The target is an integron protein from Stenotrophomonas ginsengisoli.

Target sequence: MTCALTLLAACSSPAAAAPEAQPVWVGEQPDLDACGGLGQISGNGPQAVHAGPGNQHAVIARLQPGTPAWLCDSAGDGQWIGIVHADDPDQDCGVSVAVPTHQPYRGPCRSGWVRATAVQLLAG

Starting nanobody, numbered sequentially along the chain: QVQLVESGGGSVQAGGSLRLSCAASGYIGLILYMAWFRQAPGKGDERVAVINLFNGKTNYADSVKGRFTISQDNAKNTVYLQMNSLKPEDTALYYCASLLLQRGELRPSNWGQGTQVTVSS

Structure prediction before any mutation:
Amino acid sequence: MTCALTLLAACSSPAAAAPEAQPVWVGEQPDLDACGGLGQISGNGPQAVHAGPGNQHAVIARLQPGTPAWLCDSAGDGQWIGIVHADDPDQDCGVSVAVPTHQPYRGPCRSGWVRATAVQLLAG
Amino acid sequence: QVQLVESGGGSVQAGGSLRLSCAASGYIGLILYMAWFRQAPGKGDERVAVINLFNGKTNYADSVKGRFTISQDNAKNTVYLQMNSLKPEDTALYYCASLLLQRGELRPSNWGQGTQVTVSS
């Protein structure tokens, strides 16, 4: 069953595709760092990193417990955490300094979403 | 499901000082930010001070810069607001909140009940 192309505004079928990726945002206030703090991946094995906050979003990486991750964003009333992480633990991701405005993460590191239960704070 | 309890409010003459406390209990988990808000009669909420519990960095509203100081005692799970050089305009219900970063903005997630501060001229 297809819509008539000529009579109405462009007829499109509802998308059955996965939800669009949701960027991890950084920064809030000029005097605060771009991300809130440093944590690490926790749990009994590799933890999925999703393209957005929810199981419906594609898995884009899997991180081993102990992998450092900056805690930058949240969704679902804190059930999902937007993280910034690097393959090289010495890579500067540019998130431990203040930024003047909030923005999607655009630095050299990777970003994505994990369940809050998949990450724990490190001592500051 | 953190519980926040404020204390330290009261009445004071202009020019005086008060120290508010916000004790956190229950699940504290991934709470990185705490803030003090105030609501004056006939006005909306104003966020007066924020602290990042991980690194201690702070931010203040222009109306209180230089007079108010937010601080933390991690051993007691307590955040303080030292209020100096108080003015009648500081009269408000003061309450603490935990904040979450959502889309780059700090959004309140849990609130305390509040403690009244009254500054008489």
């Amino acid at each position: 069953m297809t819509c008539a192309l000529t009579l109405l505004a462009a007829c499109s079928s509802p998308a059955a595709a996965a939800p669009e990726a949701q960027p991890v945002w950084v920064g809030e206030q000029p005097d605060l760092d771009a991300c809130g703090g440093l944590g690490q991946i926790s749990g009994n094995g590799p933890q999925a990193v999703h393209a957005g906050p929810g199981n419906q979003h594609a898995v884009i990486a899997r991180l081993q417990p102990g992998t450092p991750a900056w805690l930058c964003d949240s969704a679902g009333d804190g059930q999902w955490i937007g993280i910034v992480h690097a393959d090289d633990p010495d890579q500067d991701c540019g998130v431990s300094v203040a930024v003047p405005t909030h923005q999607p993460y655009r630095g050299p590191c990777r970003s994505g979403w994990v369940r809050a239960t998949a990450v724990q704070l490190l001592a500051g | 499901q953190v519980q926040l309890v404020e204390s330290g409010g009261g009445s004071v003459q202009a020019g005086g000082s008060l120290r508010l406390s916000c004790a956190a209990s229950g699940y504290i988990g991934l709470i990185l930010y705490m803030a003090w808000f105030r609501q004056a009669p006939g006005k909306g909420d104003e966020r007066v001070a924020v602290i990042n519990l991980f690194n201690g960095k702070t931010n203040y509203a222009d109306s209180v810069k230089g007079r108010f100081t937010i601080s933390q005692d991690n051993a007691k799970n307590t955040v303080y607001l030292q209020m100096n050089s108080l003015k009648p305009e500081d009269t408000a219900l003061y309450y603490c909140a935990s904040l979450l970063l959502q889309r780059g903005e700090l959004r309140p997630s849990n609130w305390g009940q509040g403690t009244q501060v009254t500054v008489s001229s």

All structures and effects on binding described here are computed predictions, not laboratory measurements.

## Design 1: Phe54Arg/Leu101Tyr

In the starting binder, Phe54 of CDR2 rests against target Gly37, Leu38 and Gly124, while Leu101 of CDR3 touches target Glu28 and hydrogen-bonds through its backbone to Ser74. Swapping them for arginine and tyrosine ranks far worse. The model cannot place the binder reliably, so contacts offer no explanation, and neither swap can be blamed alone. The start remains the running best.

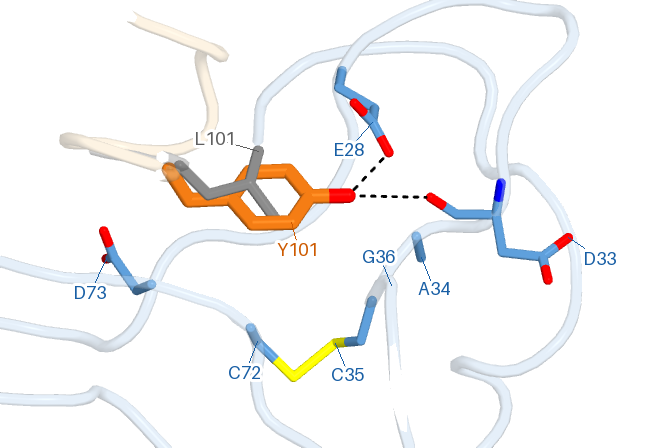
Leu101Tyr near target Glu28, Cys72 and Asp73, with the old side chain gray, the new one orange and target residues blue. Only one of the repeated predictions is pictured each time, with dashes for its possible hydrogen bonds; the description keeps to bonds found in a majority of the models.

## Design 2: Asn52Thr/Gln102Glu

Asn52 in CDR2 hydrogen-bonds to the backbone of target Gly36, and Gln102 in CDR3 lies against target Ser74. With threonine and glutamate in their places, the design comes out ahead in the prediction and becomes the running best.

Thr52 now packs against Gly36, while Glu102 keeps the Ser74 contact and adds a hydrogen bond to the backbone of target Asp77. Elsewhere, binder Arg47 gains a bond to target Gln29, and binder Asn59 loses its bond to Asp31. Either swap could account for the gain.

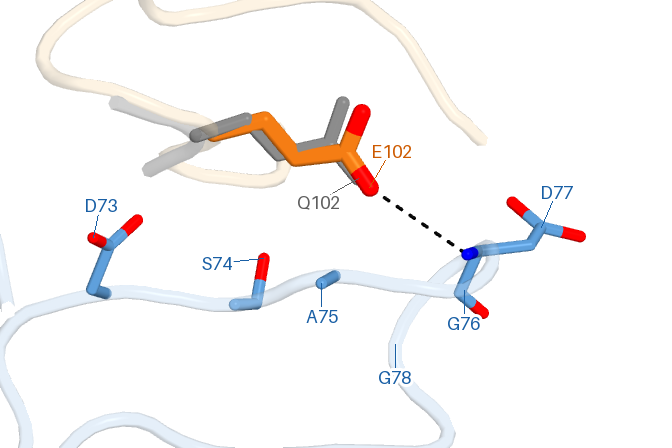
Gln102Glu beside the target stretch from Asp73 to Gly78.

## Design 3: Thr58Val

Thr58 in CDR2 only grazes target Asp31 and Leu32. A swap to the similarly shaped valine ranks about the same and is not kept. Valine is just as peripheral, although binder Asn59 regains its bond to Asp31. The threonine hydroxyl probably contributes little.

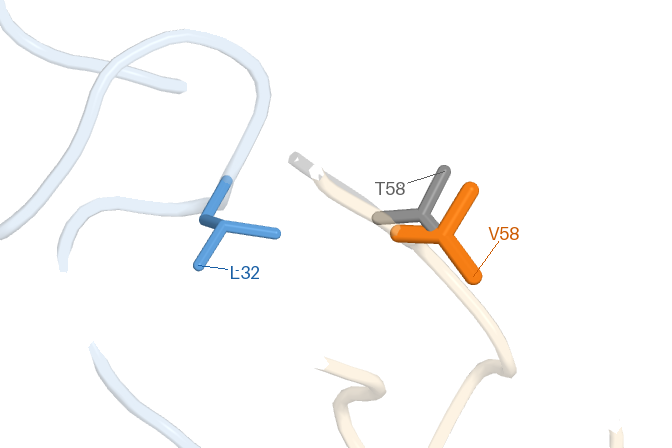
Thr58Val near target Leu32.

## Design 4: Leu101Asn

Asparagine replaces binder Leu101, whose hydrocarbon side chain lies against the charged target Glu28. The modelled interaction gets stronger, and the swap is carried forward.

Asn101 preserves the backbone bonds to target Ser74 and adds hydrogen bonds to Glu28 and the backbone of Cys72. A small amide probably suits this polar site because it pairs with groups that leucine can only cover.

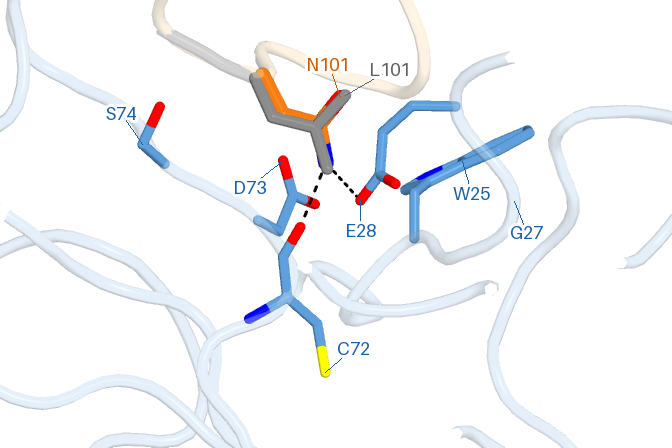
Leu101Asn among target Glu28, Cys72 and Ser74.

## Design 5: Leu106Gln

Leu106 in CDR3, which leans on target Glu28 and Gln29, becomes glutamine. This design underperforms badly in silico and is dropped. No dependable bound structure emerges. One inference is that this position needs a substantial nonpolar surface, even beside polar neighbors.

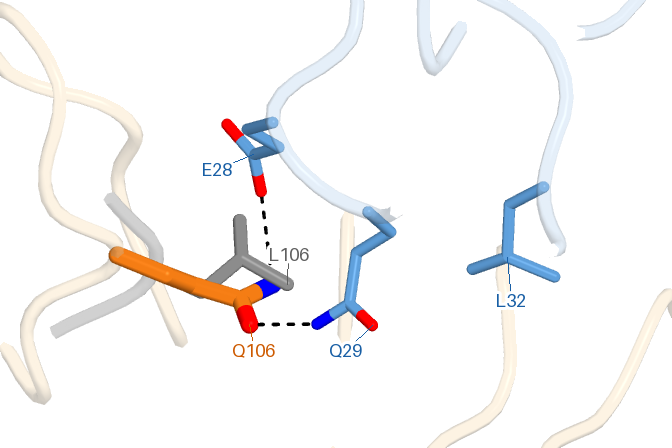
Leu106Gln with target Glu28, Gln29 and Leu32.

## Design 6: Arg103Lys

Arg103 in CDR3 packs against target Trp25 and bonds through its backbone to Asp73. Lysine leaves the ranking essentially unchanged, so arginine stays.

Lys103 makes the same contacts, plausibly because either long side chain can lie against an aromatic ring. Binder Tyr33 and Asn101 lose their hydrogen bonds to target Glu28 at no evident cost, suggesting that those bonds are dispensable.

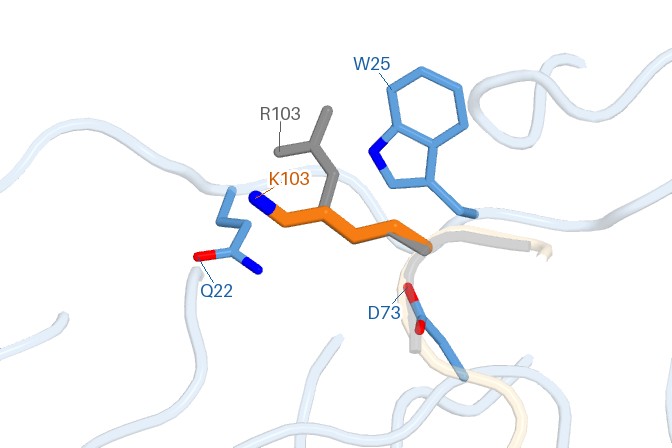
Arg103Lys with target Gln22, Trp25 and Asp73.

## Design 7: Leu100Glu

Glutamate takes the place of Leu100, a CDR3 residue resting on the target loop at Asp77 and Gly78. The design ranks worse and is set aside.

Glu100 only skims that loop, and binder Tyr33 loses its bond to target Glu28. The likely cost is lost packing, together with a negative charge placed near Asp77.

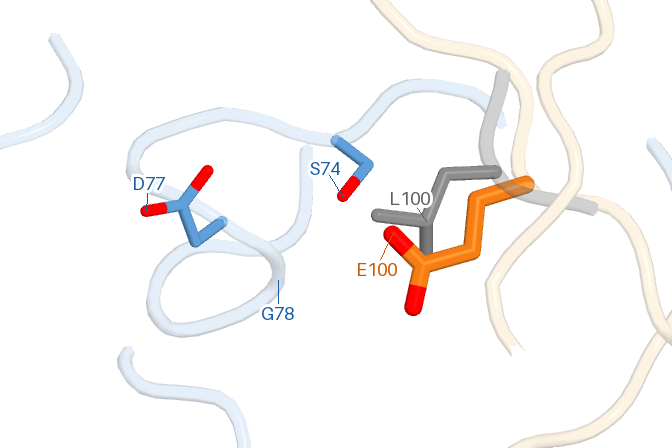
Leu100Glu beside target Ser74, Asp77 and Gly78.

## Design 8: Leu30Ile

Leu30 in CDR1 sits on a largely hydrophobic patch formed by target Ile81, Ala116, Val119, Gln120 and Leu121. Its isomer isoleucine comes out level in the prediction, and leucine is retained.

Ile30 touches target Leu71, Val119 and Gln120. The patch appears to accept different branching when size and nonpolar character are preserved.

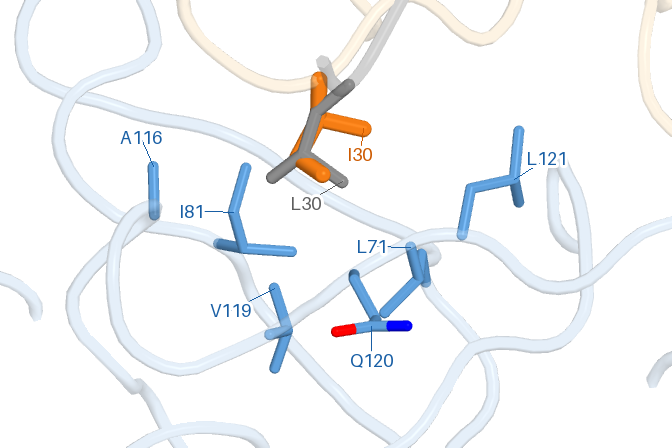
Leu30Ile among target Leu71, Ile81, Val119 and Gln120.

## Design 9: Gly104Pro

Gly104 in CDR3 makes only glancing contact with target Trp25, Gly27, Glu28 and His102. With proline here, the design falls far behind in the prediction and is discarded.

The model finds no trustworthy binding arrangement. Glycine permits backbone angles that proline's ring forbids, so the swap may distort the loop that presents the neighboring contact residues.

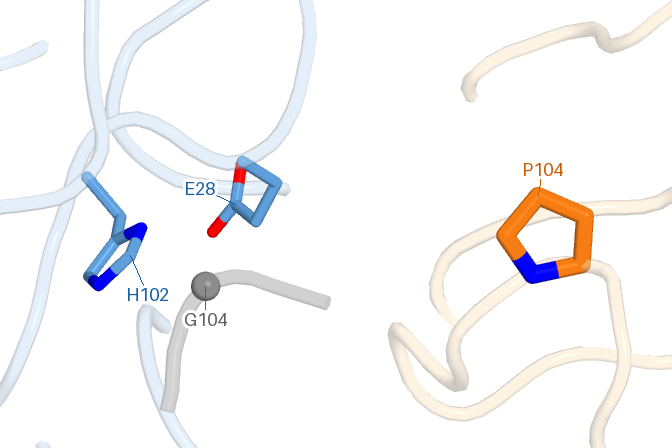
Gly104Pro, laid onto the earlier design's pose, near target Glu28 and His102.

## Design 10: Leu30Thr

Binder Leu30, on the hydrophobic patch around target Ile81 and Leu121, is swapped for threonine. The modelled interaction gets weaker, and the running best stands.

Thr30 reaches only Val119, and binder Tyr33 and Asn101 again lose their bonds to target Glu28. Since that loss is tolerated in design 6, the likelier cause is that a short, polar side chain covers the patch poorly.

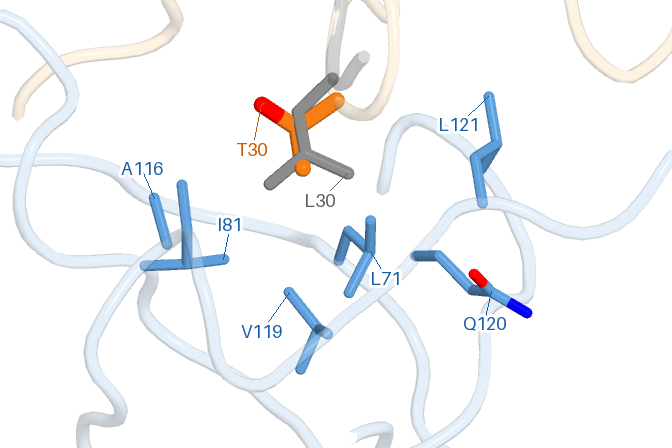
Leu30Thr with target Ile81, Val119 and Leu121.

## Design 11: Thr52Lys

Binder Thr52, in contact with target Gly36, becomes lysine. The result is roughly a tie in silico, and threonine stays.

Lys52 forms salt bridges with target Glu28 and Asp33 and a hydrogen bond to the backbone of Cys35. Meanwhile, binder Leu30 trades target Ala116 and Val119 for Leu71, and binder Arg47 loses its bond to Gln29. These shifts, or the cost of stripping water from charged groups, may cancel the gains.

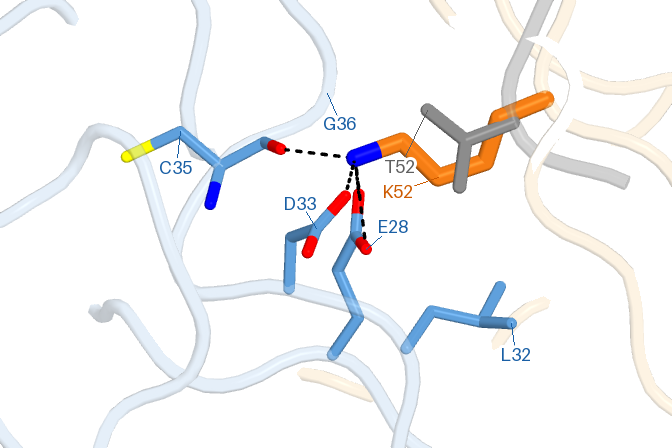
Thr52Lys among target Glu28, Asp33, Cys35 and Gly36.

## Design 12: Leu30Trp

Tryptophan replaces binder Leu30 against target Ile81, Ala116 and Val119 to Leu121. It ranks far worse and is not adopted.

Trp30 retains only Ala116, and nearby binder residues find new partners, including a backbone bond from Gly29 to target Leu121. The indole ring is probably too bulky to settle where leucine fits, so hydrophobicity alone seems insufficient.

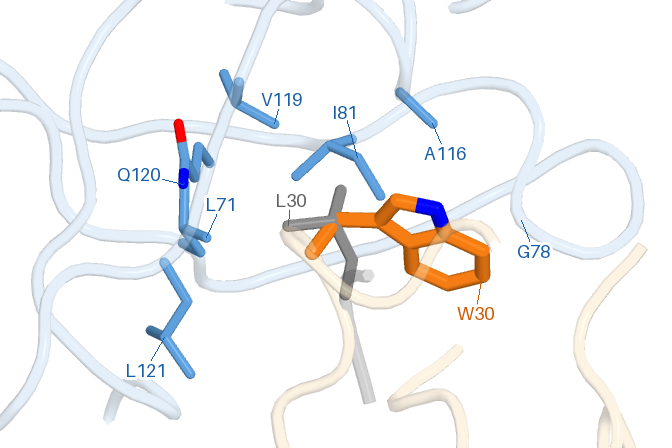
Leu30Trp with target Ile81, Ala116 and Leu121.

## Design 13: Lys57Arg/Gly104Gln

Lys57 in CDR2 forms a salt bridge with target Asp33, while binder Gly104 brushes target residues including Glu28 and His102. Changing them to arginine and glutamine underperforms by a wide margin in silico, and neither swap is kept.

No reliable complex is predicted. Arginine preserves the charge, and design 9 also points to the glycine as sensitive, but this pair does not isolate the cause.

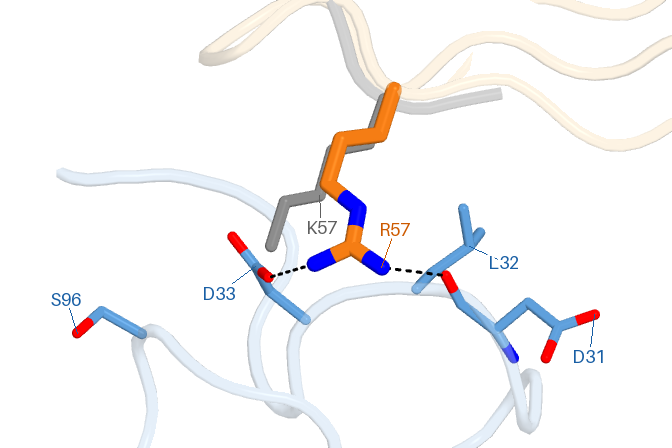
Lys57Arg near target Asp31, Leu32 and Asp33.

## Design 14: Asn55Leu

Asn55 in CDR2 hydrogen-bonds to target Asp33. Leucine at this position comes out behind in the prediction, so asparagine remains.

Leu55 cannot make that bond and settles against target Gly36 and Gly37, which lose their contacts with binder Thr52 and Phe54, respectively. It seems to displace its neighbors' packing while giving up a polar contact.

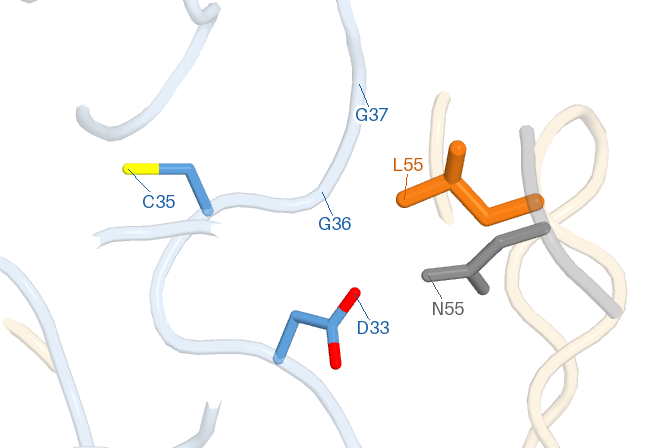
Asn55Leu beside target Asp33, Gly36 and Gly37.

## Design 15: Leu106Tyr

Binder Leu106, against target Glu28 and Gln29, is swapped for tyrosine. The design outperforms the running best in silico and replaces it.

Tyr106 packs against target Leu32 and hydrogen-bonds to the backbone of Leu32 and Ala34. Binder Tyr33 exchanges its bond to target Glu28 for bonds to the backbone of Asp33 and Ala34. Binder Val50 now touches target Leu32, although Arg47 loses its bond to target Gln29. Tyrosine probably helps by combining a broad nonpolar surface with a hydroxyl that reaches the target backbone.

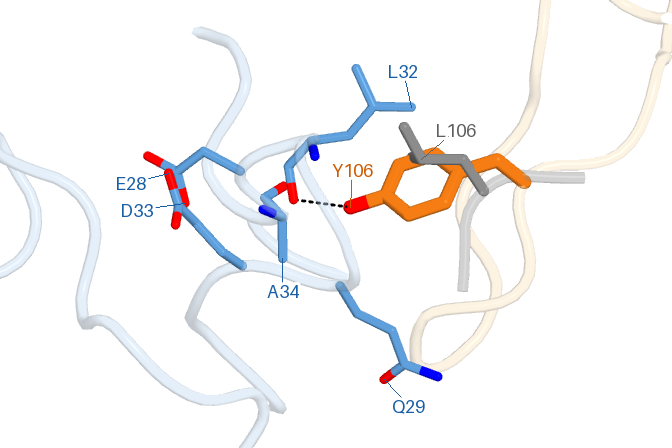
Leu106Tyr with target Glu28, Gln29, Leu32 and Ala34.

## Design 16: Tyr33Arg/Tyr106Asn

Tyr33 in CDR1 bonds to the target backbone at Asp33, Ala34 and Gly36, and binder Tyr106 does so at Leu32 and Ala34. Replacing them with arginine and asparagine ranks far worse, and both tyrosines stay.

The binder's placement becomes uncertain. Removing both rings plausibly undoes the hold on this target loop, though the share of each swap is unknown.

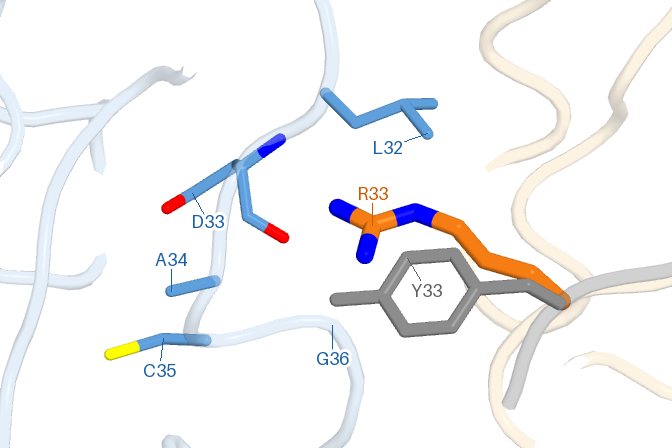
Tyr33Arg, laid onto the earlier design's pose, beside target Leu32 to Gly36.

## What the predictions favor

The overall best is design 15, which carries Asn52Thr/Leu101Asn/Gln102Glu/Leu106Tyr. It ranks far better than the start, and its interface is predicted with confidence.

Final sequence: QVQLVESGGGSVQAGGSLRLSCAASGYIGLILYMAWFRQAPGKGDERVAVITLFNGKTNYADSVKGRFTISQDNAKNTVYLQMNSLKPEDTALYYCASLLNERGEYRPSNWGQGTQVTVSS

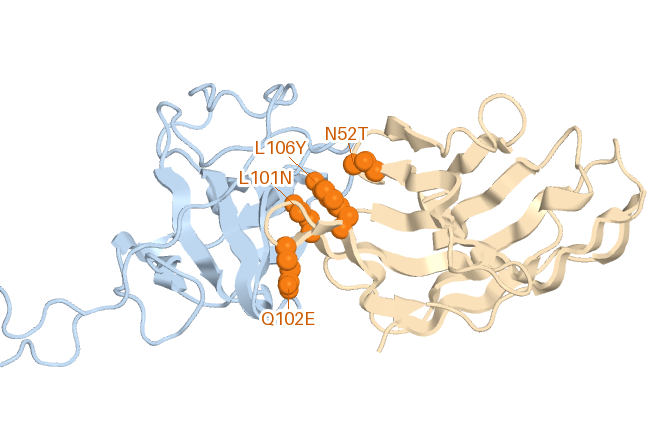
The final complex, with the target pale blue, the binder pale orange and side chains that differ from the start as orange spheres.

The predictions favor a binder that hydrogen-bonds to this target's backbone. Tyrosines at binder positions 33 and 106 engage the target from Leu32 to Gly36. A small amide at 101 reaches target Cys72, while the CDR3 backbone pairs with Asp73 and Ser74. Binder Thr52 and Glu102 are supported only as a pair, and Glu102 sits close to the like charge of target Asp77.

Around these bonds, the predictions favor well-fitted packing: leucine or isoleucine at binder position 30, leucine at 100, and arginine or lysine at 103 against target Trp25. Binder Leu32 and Phe54 also pack at the interface, though neither is tested alone.

The swaps to avoid are a small polar or oversized residue at 30, an acid at 100, glutamine at 106, leucine for Asn55, and proline, or perhaps any side chain, at Gly104. Although the target site is acidic, added salt bridges do not by themselves ensure stronger predicted binding.